# Mutating an antibody Fv against TsaE

Target, the Lentisphaerota tRNA threonylcarbamoyladenosine biosynthesis protein TsaE: MASQIPFGSVVALHGNLGAGKTVFARGFARGLGVSQVVSSPTFTLVQEYPLKNNKWLYHLDMYRIDNYRAALAFGVDEYFEDKDAVVLVEWAERVAEILPENLFIVNIRRIEDDTREITVEHPAP

Starting Fv: VH: QVQLQQPGAELVKPGASVKLSCKASGYNSKYYEIHWVKQRPGRGLEWIGRIFVDYGTTAYNEKFKSKATLTVDKPSSTAYMALSSLTSADSAVYYCARTNVLSGGYFAYWGQGTTLTVSS VL: QAVVTQESALTTSPGETVTLTCRSSTGAITADHDLNWVQEKPDHLFTGLIGGVTNRMPGVPARFSGSLIGDKAALTITGGQTEDEAIYFCALYYIGHWVFGGGTKLTVL

A model of the two together, with the target as the first chain:
């Protein structure tokens, strides 16, 4: 999945607690070539991971952000505009007003026991 | 506040088609889905399908896949459900309800329903 | 093809606590399922109460709570009011579609 998302893209990630968001984020990062341990940056808001060819993975967690104005004060929109990066955003509904038009939306849902459904929405070209 | 507006009633003949509307008003994030639900007396609620308004993508209950077609007119914030080849079994109240695709399935807001009567 | 089962009717009195349940044929309901409780009042007035099994929706009175009891989801009305007389549906997300229970008619005498 990660190799199919072009640089300059923003990926909004949603799932209920325990649905597998952290496992998805780690797999996504490894697919881009990240060797570091990946965890949600709930308290730091942002974690940056350098990739090959001067590209980046930005992992954002908006859980502690009250509204989009607070996110703008922190410079979150600048991450969304970086054409040399892929941005993975948790709790994206907190900043819905500043999300880009070509957003990838990923939902992870538990359906039974050890089975998860992953759905991807993205705009038609 | 968010409101979903539906016409109160539609009367149609068997074999015809009908297009039911659901107009969203108030503050609405563009990241919402409109769901359609059928209610017949004594039969509870049946989920028909949903449409993601911004991208136009749909999902259907297999039972309704040949009966219902979901579309949206983004400028007017209006979702539509077309029902074809109507029979008396299609007589029901049809609701629209809204969820936010960024936060999962919370059916917080419902229209007041359209009563469809299929009668000769 | 999931089947969602609810009590068909329950009776309570003002001030009493009543619990409605919701069972899935596919297995135990857990806190990470997508499950809603919705209220239908006369004349076709639907309101969402609970999402994500336990989360109260905006504007919903605190007397409504969602929980798990064994393998079932539960809606508890603590200190029920006469205006709580309604039909209560649970809805469960299952493999690309939503399944509604048959609804519980709550009578408040």
């Amino acid at each position: 999945m990660a190799s199919q998302i072009p640089f300059g893209s923003v990926v909004a990630l949603h799932g209920n607690l325990g649905a597998g968001k952290t496992v998805f984020a780690r797999g996504f990062a490894r697919g881009l070539g990240v060797s570091q341990v990946v965890s949600s940056p709930t308290f730091t808001l942002v974690q940056e991971y350098p990739l090959k060819n001067n590209k980046w993975l930005y992992h954002l967690d908006m859980y502690r952000i009250d509204n989009y104005r607070a996110a703008l004060a922190f410079g979150v929109d600048e991450y969304f505009e970086d054409k040399d990066a892929v941005v993975l955003v948790e709790w994206a509904e907190r900043v819905a007003e500043i999300l880009p038009e070509n957003l990838f939306i990923v939902n992870i849902r538990r359906i039974e026991d050890d089975t998860r459904e992953i759905t991807v929405e993205h705009p038609a070209p | 506040q968010v409101q979903l507006q539906q016409p109160g009633a539609e009367l149609v003949k068997p074999g015809a088609s009908v297009k039911l509307s659901c107009k969203a008003s108030g503050y609405n994030s563009k990241y919402y889905e409109i769901h359609w639900v059928k209610q017949r007396p004594g039969r509870g609620l049946e989920w028909i399908g949903r449409i993601f308004v911004d991208y136009g993508t749909t999902a259907y209950n297999e039972k309704f896949k040949s009966k219902a077609t979901l579309t949206v007119d983004k400028p007017s914030s209006t979702a539509y459900m077309a029902l074809s080849s109507l029979t008396s079994a299609d007589s029901a109240v049809y609701y629209c309800a809204r969820t936010n695709v960024l936060s999962g399935g919370y059916f917080a807001y419902w229209g007041q329903g359209t009563t469809l009567t299929v009668s000769s | 093809q999931a089947v969602v089962t609810q009590e068909s009717a329950l009776t309570t009195s003002p001030g009493e606590t009543v619990t409605l349940t919701c069972r899935s044929s596919t297995g135990a309901i857990t806190a990470d399922h997508d499950l809603n409780w919705v209220q239908e009042k006369p004349d076709h007035l639907f309101t969402g109460l609970i999402g994500g099994v336990t989360n109260r929706m905006p504007g919903v009175p605190a007397r409504f709570s969602g929980s798990l009891i064994g393998d079932k989801a539960a809606l508890t009305i603590t200190g029920g009011q006469t205006e709580d007389e309604a039909i209560y549906f649970c809805a469960l997300y299952y493999i690309g579609h939503w399944v509604f229970g048959g609804g519980t008619k709550l009578t408040v005498l």

At the start, VH covered a hydrophobic target patch (A96, L99, L103, I105) flanked by E101 and E121, while VL met target N16 and the stretch from R109 to E117. Binder residues carry a VH or VL prefix and are numbered sequentially along each chain; unprefixed residues belong to the target. Every structure and binding outcome here was computed rather than measured.

## VH F52Y and VL D32Q

VH F52 rested against I105 and E121, while VL D32 formed a salt bridge with R110 and hydrogen-bonded N16 through its own backbone. This candidate's predicted binding fell far short of the baseline, the starting Fv. No reliable complex emerged. Losing the charge beside R110 may have contributed.

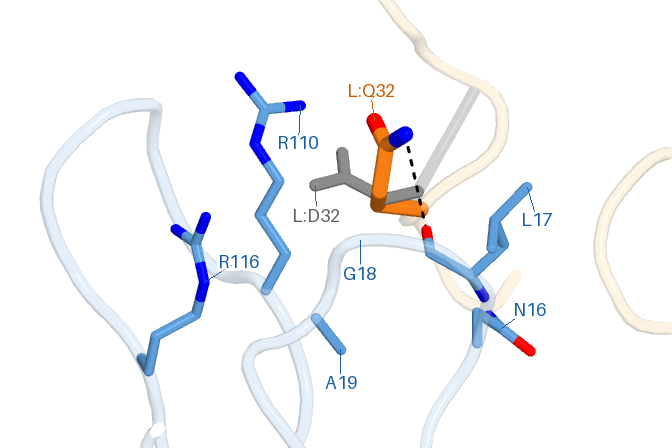
VL D32Q is shown with the old side chain gray, the new one orange, and target residues including N16, R110 and R116 blue. In every panel, a dashed line is a polar contact in that particular model; the text follows the consensus of the predictions, so the two can differ.

## VH R50A and VL I95D/G96D

VH R50 paired with E121, VL I95 touched I111, and the VL G96 backbone hydrogen-bonded E117. With these mutations, predicted affinity fell sharply. The Fv could not be placed with confidence. Removing a salt bridge and bringing carboxylates toward I111 and E117 were both plausible costs.

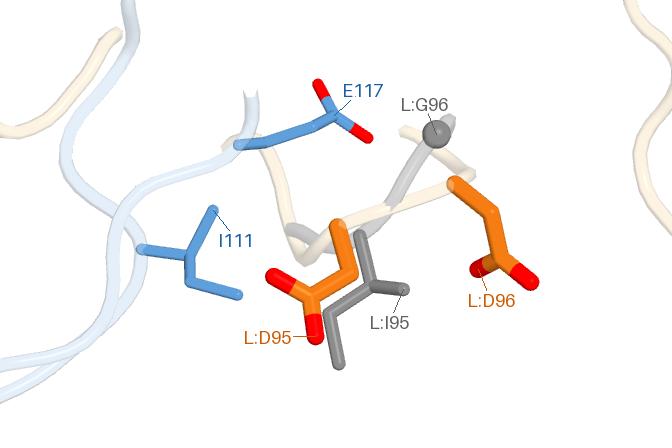
VL I95D/G96D is overlaid on the baseline pose beside I111 and E117.

## VH Y55L and VL D32N/Y94V

VH Y55 hydrogen-bonded the L103 backbone and lay against E121, H122 and P123. VL D32 engaged N16 and R110, and VL Y94 grazed I111 and E112. So mutated, the Fv was expected to bind far less strongly. Its position was uncertain, but leucine lacks tyrosine's hydroxyl and asparagine lacks aspartate's charge, and either could have mattered.

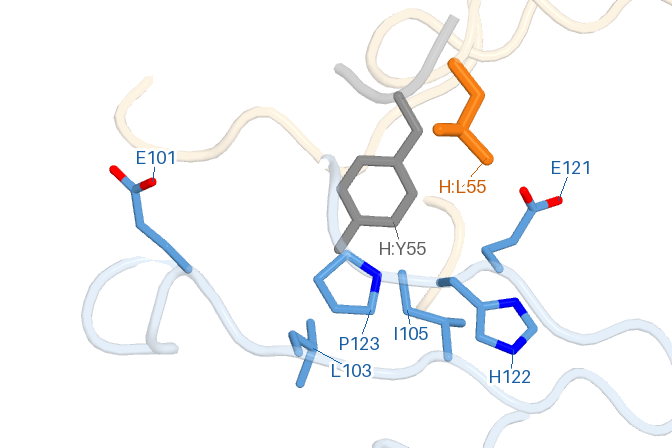
VH Y55L is shown near L103, E121, H122 and P123.

## VL T30D/I95F

VL T30, in CDR-L1, touched and hydrogen-bonded R110; VL I95, in CDR-L3, contacted I111. With both mutations in place, the target was predicted to be engaged better, and this candidate became the baseline.

VL D30 formed a salt bridge with R110, VL F95 reached T115 as well as I111, and VL Y94 settled against E112. Charge pairing and the ring's broader surface could each have helped.

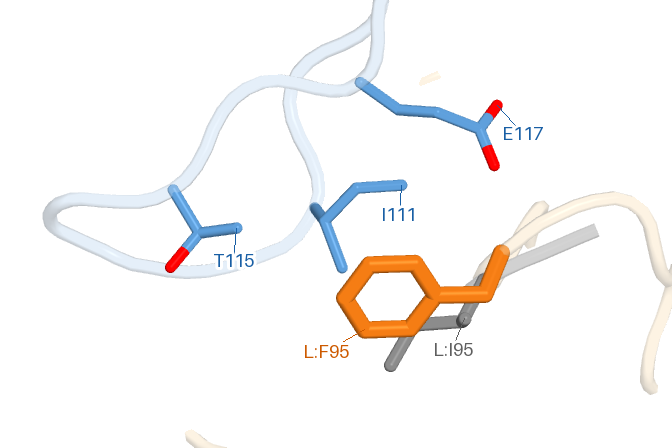
VL I95F is shown with I111, T115 and E117.

## VH Y55N and VL D32Y

VH Y55 held the L103 backbone and E121 through P123. VL D32 now touched G18 and R110 while bonding to N16. Versus the baseline, this candidate was predicted to be a far weaker binder. Its contacts could not be established, so the cause remained open.

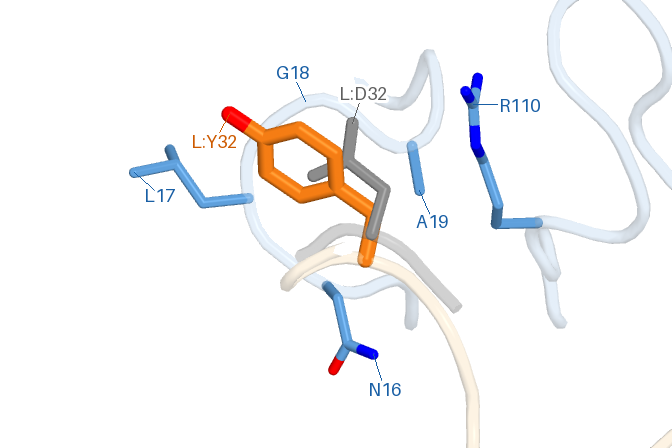
VL D32Y is shown beside N16, G18 and R110.

## VH N100P/G104S

In CDR-H3, VH N100 had no persistent target contact, and the VH G104 backbone hydrogen-bonded H14. The candidate greatly underperformed the baseline in modelled binding, and no dependable pose resulted. Adding proline and removing glycine both restrict the backbone, which may have distorted the loop.

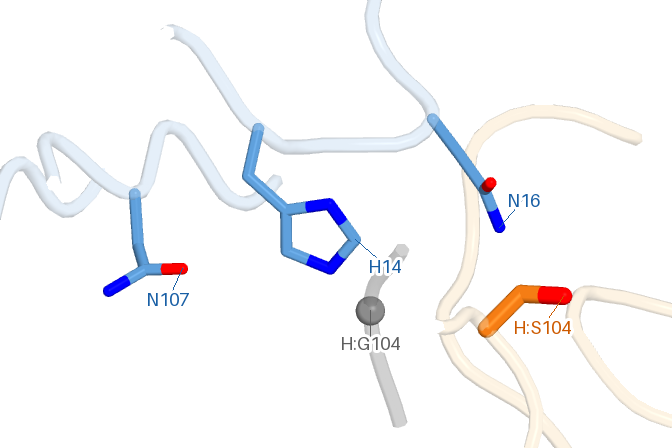
VH G104S is shown near H14, N16 and N107.

## VH R50Q and VL D34Y

VH R50 formed a salt bridge with E121. VL D34 formed another with R109 and hydrogen-bonded N16. When these mutations went in, computed affinity dropped steeply. The binding geometry was unresolved, but neutral replacements could preserve neither bridge, a likely reason for the loss.

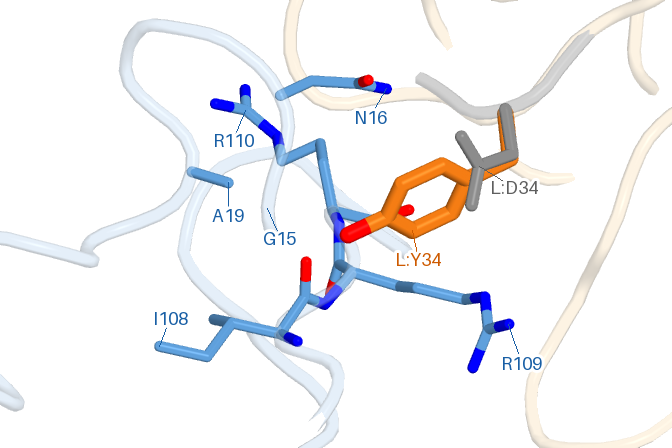
VL D34Y is superimposed on the baseline pose near N16, R109 and R110.

## VH Y31V and VL D32I

VH Y31, in CDR-H1, covered A96, L99, L103 and I105, and VL D32 met N16, G18 and R110. The mutated Fv was expected to bind much less strongly and had no trustworthy placement. Valine may have been too small for the hydrophobic patch, or isoleucine ill suited to its polar surroundings.

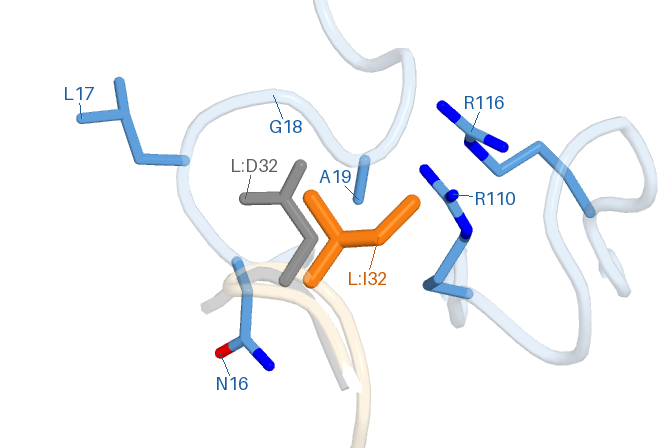
VL D32I is overlaid on the baseline pose beside N16, R110 and R116.

## VH Y55N and VL D30W/D32Y

This candidate repeated the earlier mutations at VH Y55, beside L103, and VL D32, beside N16, and also replaced VL D30, the salt-bridge partner of R110. With all three in place, modelled engagement was worse than the baseline's.

VH N55 hydrogen-bonded E121 and the H122 backbone. VL W30 only brushed D113, while VL Y32 kept its N16 and R110 contacts and bonded to D113. VH Y31 traded its A96 contact for a bond to the P100 backbone, VH V101 released N107, and VL H33 left R110. The new bonds apparently did not repay the lost packing and salt bridge. The contacts did not explain why adding VL D30W softened the earlier loss.

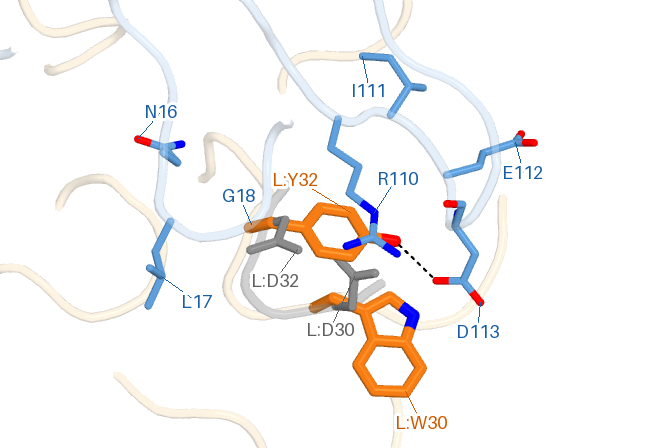
VL D30W/D32Y is shown with N16, R110 and D113.

## VH Y31W and VL G96Q

VH Y31 lay on the hydrophobic patch, and VL G96 bonded to E117 through its backbone. Versus the baseline, this candidate was the stronger predicted binder, and both mutations were carried forward.

VH W31 kept the patch covered and hydrogen-bonded the A96 backbone. VL Q96 retained the E117 bond and reached T119. VH L102 gained contact with L99, although backbone bonds from VH V101 to N107 and from VH L102 and VH S103 to H14 disappeared. An indole offers a broad nonpolar face plus a hydrogen-bond donor, which probably suited the patch, but the glutamine may also have contributed.

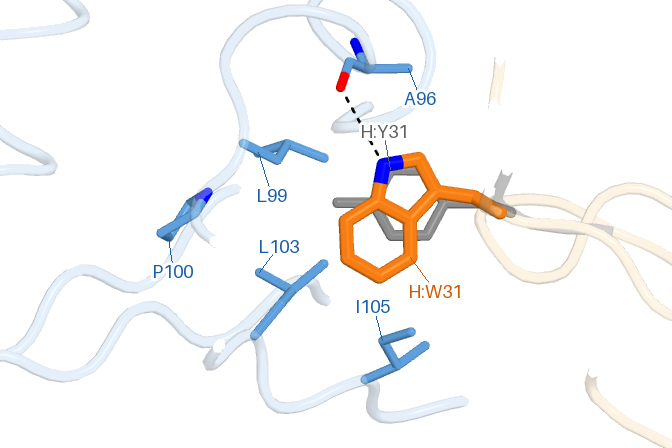
VH Y31W is shown with A96, L99, L103 and I105.

## VH F52L and VL D30A

VH F52 touched I105 and E121, and VL D30 paired with R110. The candidate's predicted binding roughly paralleled that of the baseline, which was retained.

VH L52 touched only E121, and VL A30 rested against R110. The CDR-H3 bonds to N107 and H14 returned, and VH E33 no longer sat near the like-charged E121, but VH W31 lost its A96 bond and L99 contact. Gains and losses seemed to cancel.

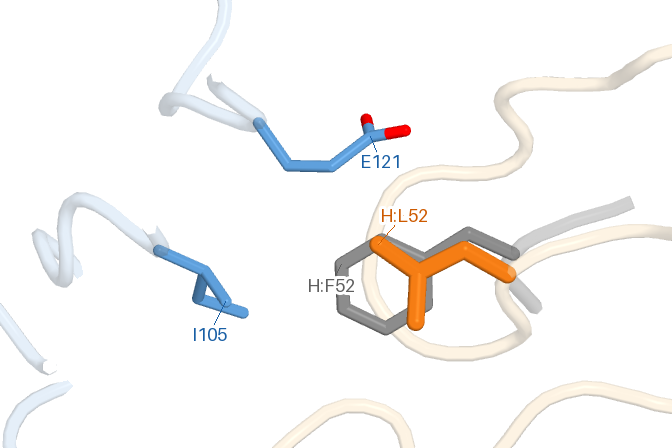
VH F52L is shown beside I105 and E121.

## VL Y93N/Y94L

VL Y93 lay against R109, I111 and E117, and VL Y94 against I111 and E112; each hydrogen-bonded its glutamate. With these mutations, predicted affinity fell heavily, leaving no credible pose. The shorter side chains probably could not combine the tyrosines' packing and polar reach.

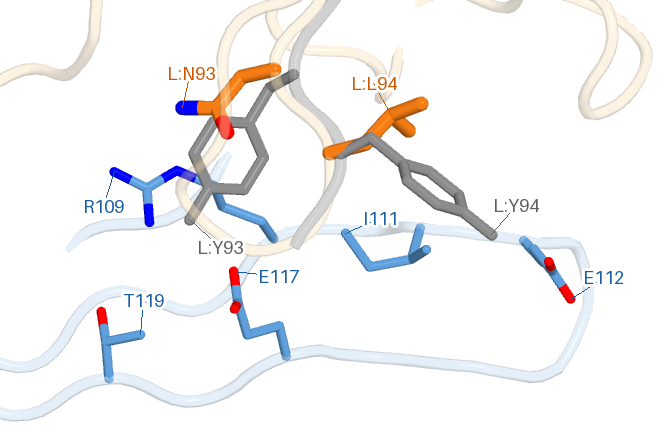
VL Y93N/Y94L is shown with R109, I111, E112 and E117.

## VH S29L/D54S and VL D30A

VH S29 skimmed A96, VH D54 sat near the similarly negative E101, and VL D30 paired with R110. Mutated this way, the Fv was expected to bind more strongly, and it became the baseline.

Neither VH L29 nor VH S54 made a lasting contact, and VL A30 leaned on R110. VL D32 gained a salt bridge with R116, while VH V101 and VH S103 recovered their bonds to N107 and H14. Relief of repulsion at E101 was a plausible reason, though VH D54S was never tested alone.

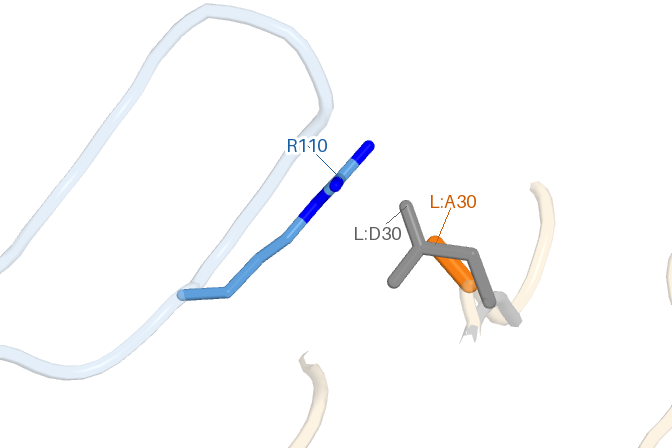
VL D30A is shown next to R110.

## VH W31R/L102K

VH W31 and VH L102 both contacted A96, L99 and I105, with the former also reaching L103 and the latter E93. With these mutations in place, the target was predicted to be engaged far worse than by the baseline. No convincing complex formed, probably because charged groups are costly to bury against a nonpolar patch.

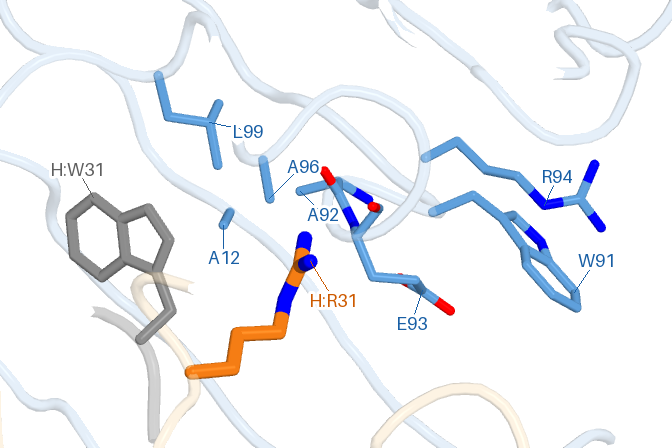
VH W31R is laid onto the baseline pose near E93, A96 and L99.

## The resulting Fv

The best design carried VH S29L/Y31W/D54S and VL T30A/I95F/G96Q. It had a confidently modelled interface and was predicted to bind far better than the starting Fv.

Final sequence: VH: QVQLQQPGAELVKPGASVKLSCKASGYNLKWYEIHWVKQRPGRGLEWIGRIFVSYGTTAYNEKFKSKATLTVDKPSSTAYMALSSLTSADSAVYYCARTNVLSGGYFAYWGQGTTLTVSS VL: QAVVTQESALTTSPGETVTLTCRSSTGAIAADHDLNWVQEKPDHLFTGLIGGVTNRMPGVPARFSGSLIGDKAALTITGGQTEDEAIYFCALYYFQHWVFGGGTKLTVL

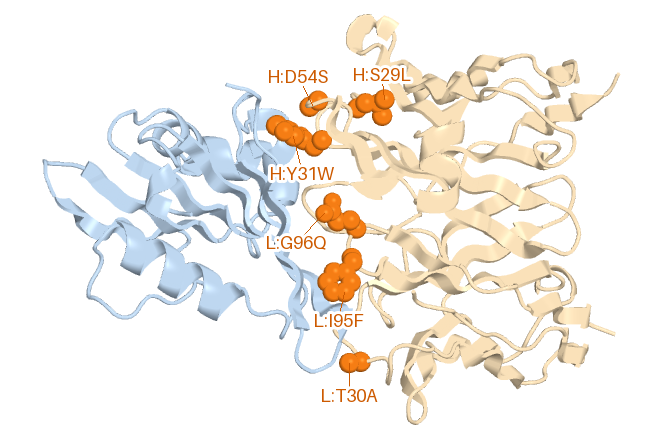
The final complex is shown with the target pale blue, the binder pale orange, and side chains that differ from the start as orange spheres.

## What TsaE wants from a binder

Because mutations came in groups, preferences at single positions remained inferences. In VH, the predictions favored large nonpolar side chains, VH W31 and VH L102, over the patch around A96 and I105. At its acidic rim they favored basic VH R50 opposite E121, VH Y55 bonding to the target backbone, and a neutral residue at VH 54 near E101.

In VL, they favored acidic VL D32 and VL D34 facing the target's arginines, and aromatic VL Y93, VL Y94 and VL F95 around I111, with VL Q96 extending to T119. VL 30 accepted aspartate or alanine, so its salt bridge appeared dispensable, and VH 52 tolerated leucine in one combination.

The predictions disfavored candidates that put charge on the hydrophobic patch, placed acids beside E117, shrank the contacting tyrosines, restricted the CDR-H3 backbone, or replaced VH R50, VL D32 or VL D34.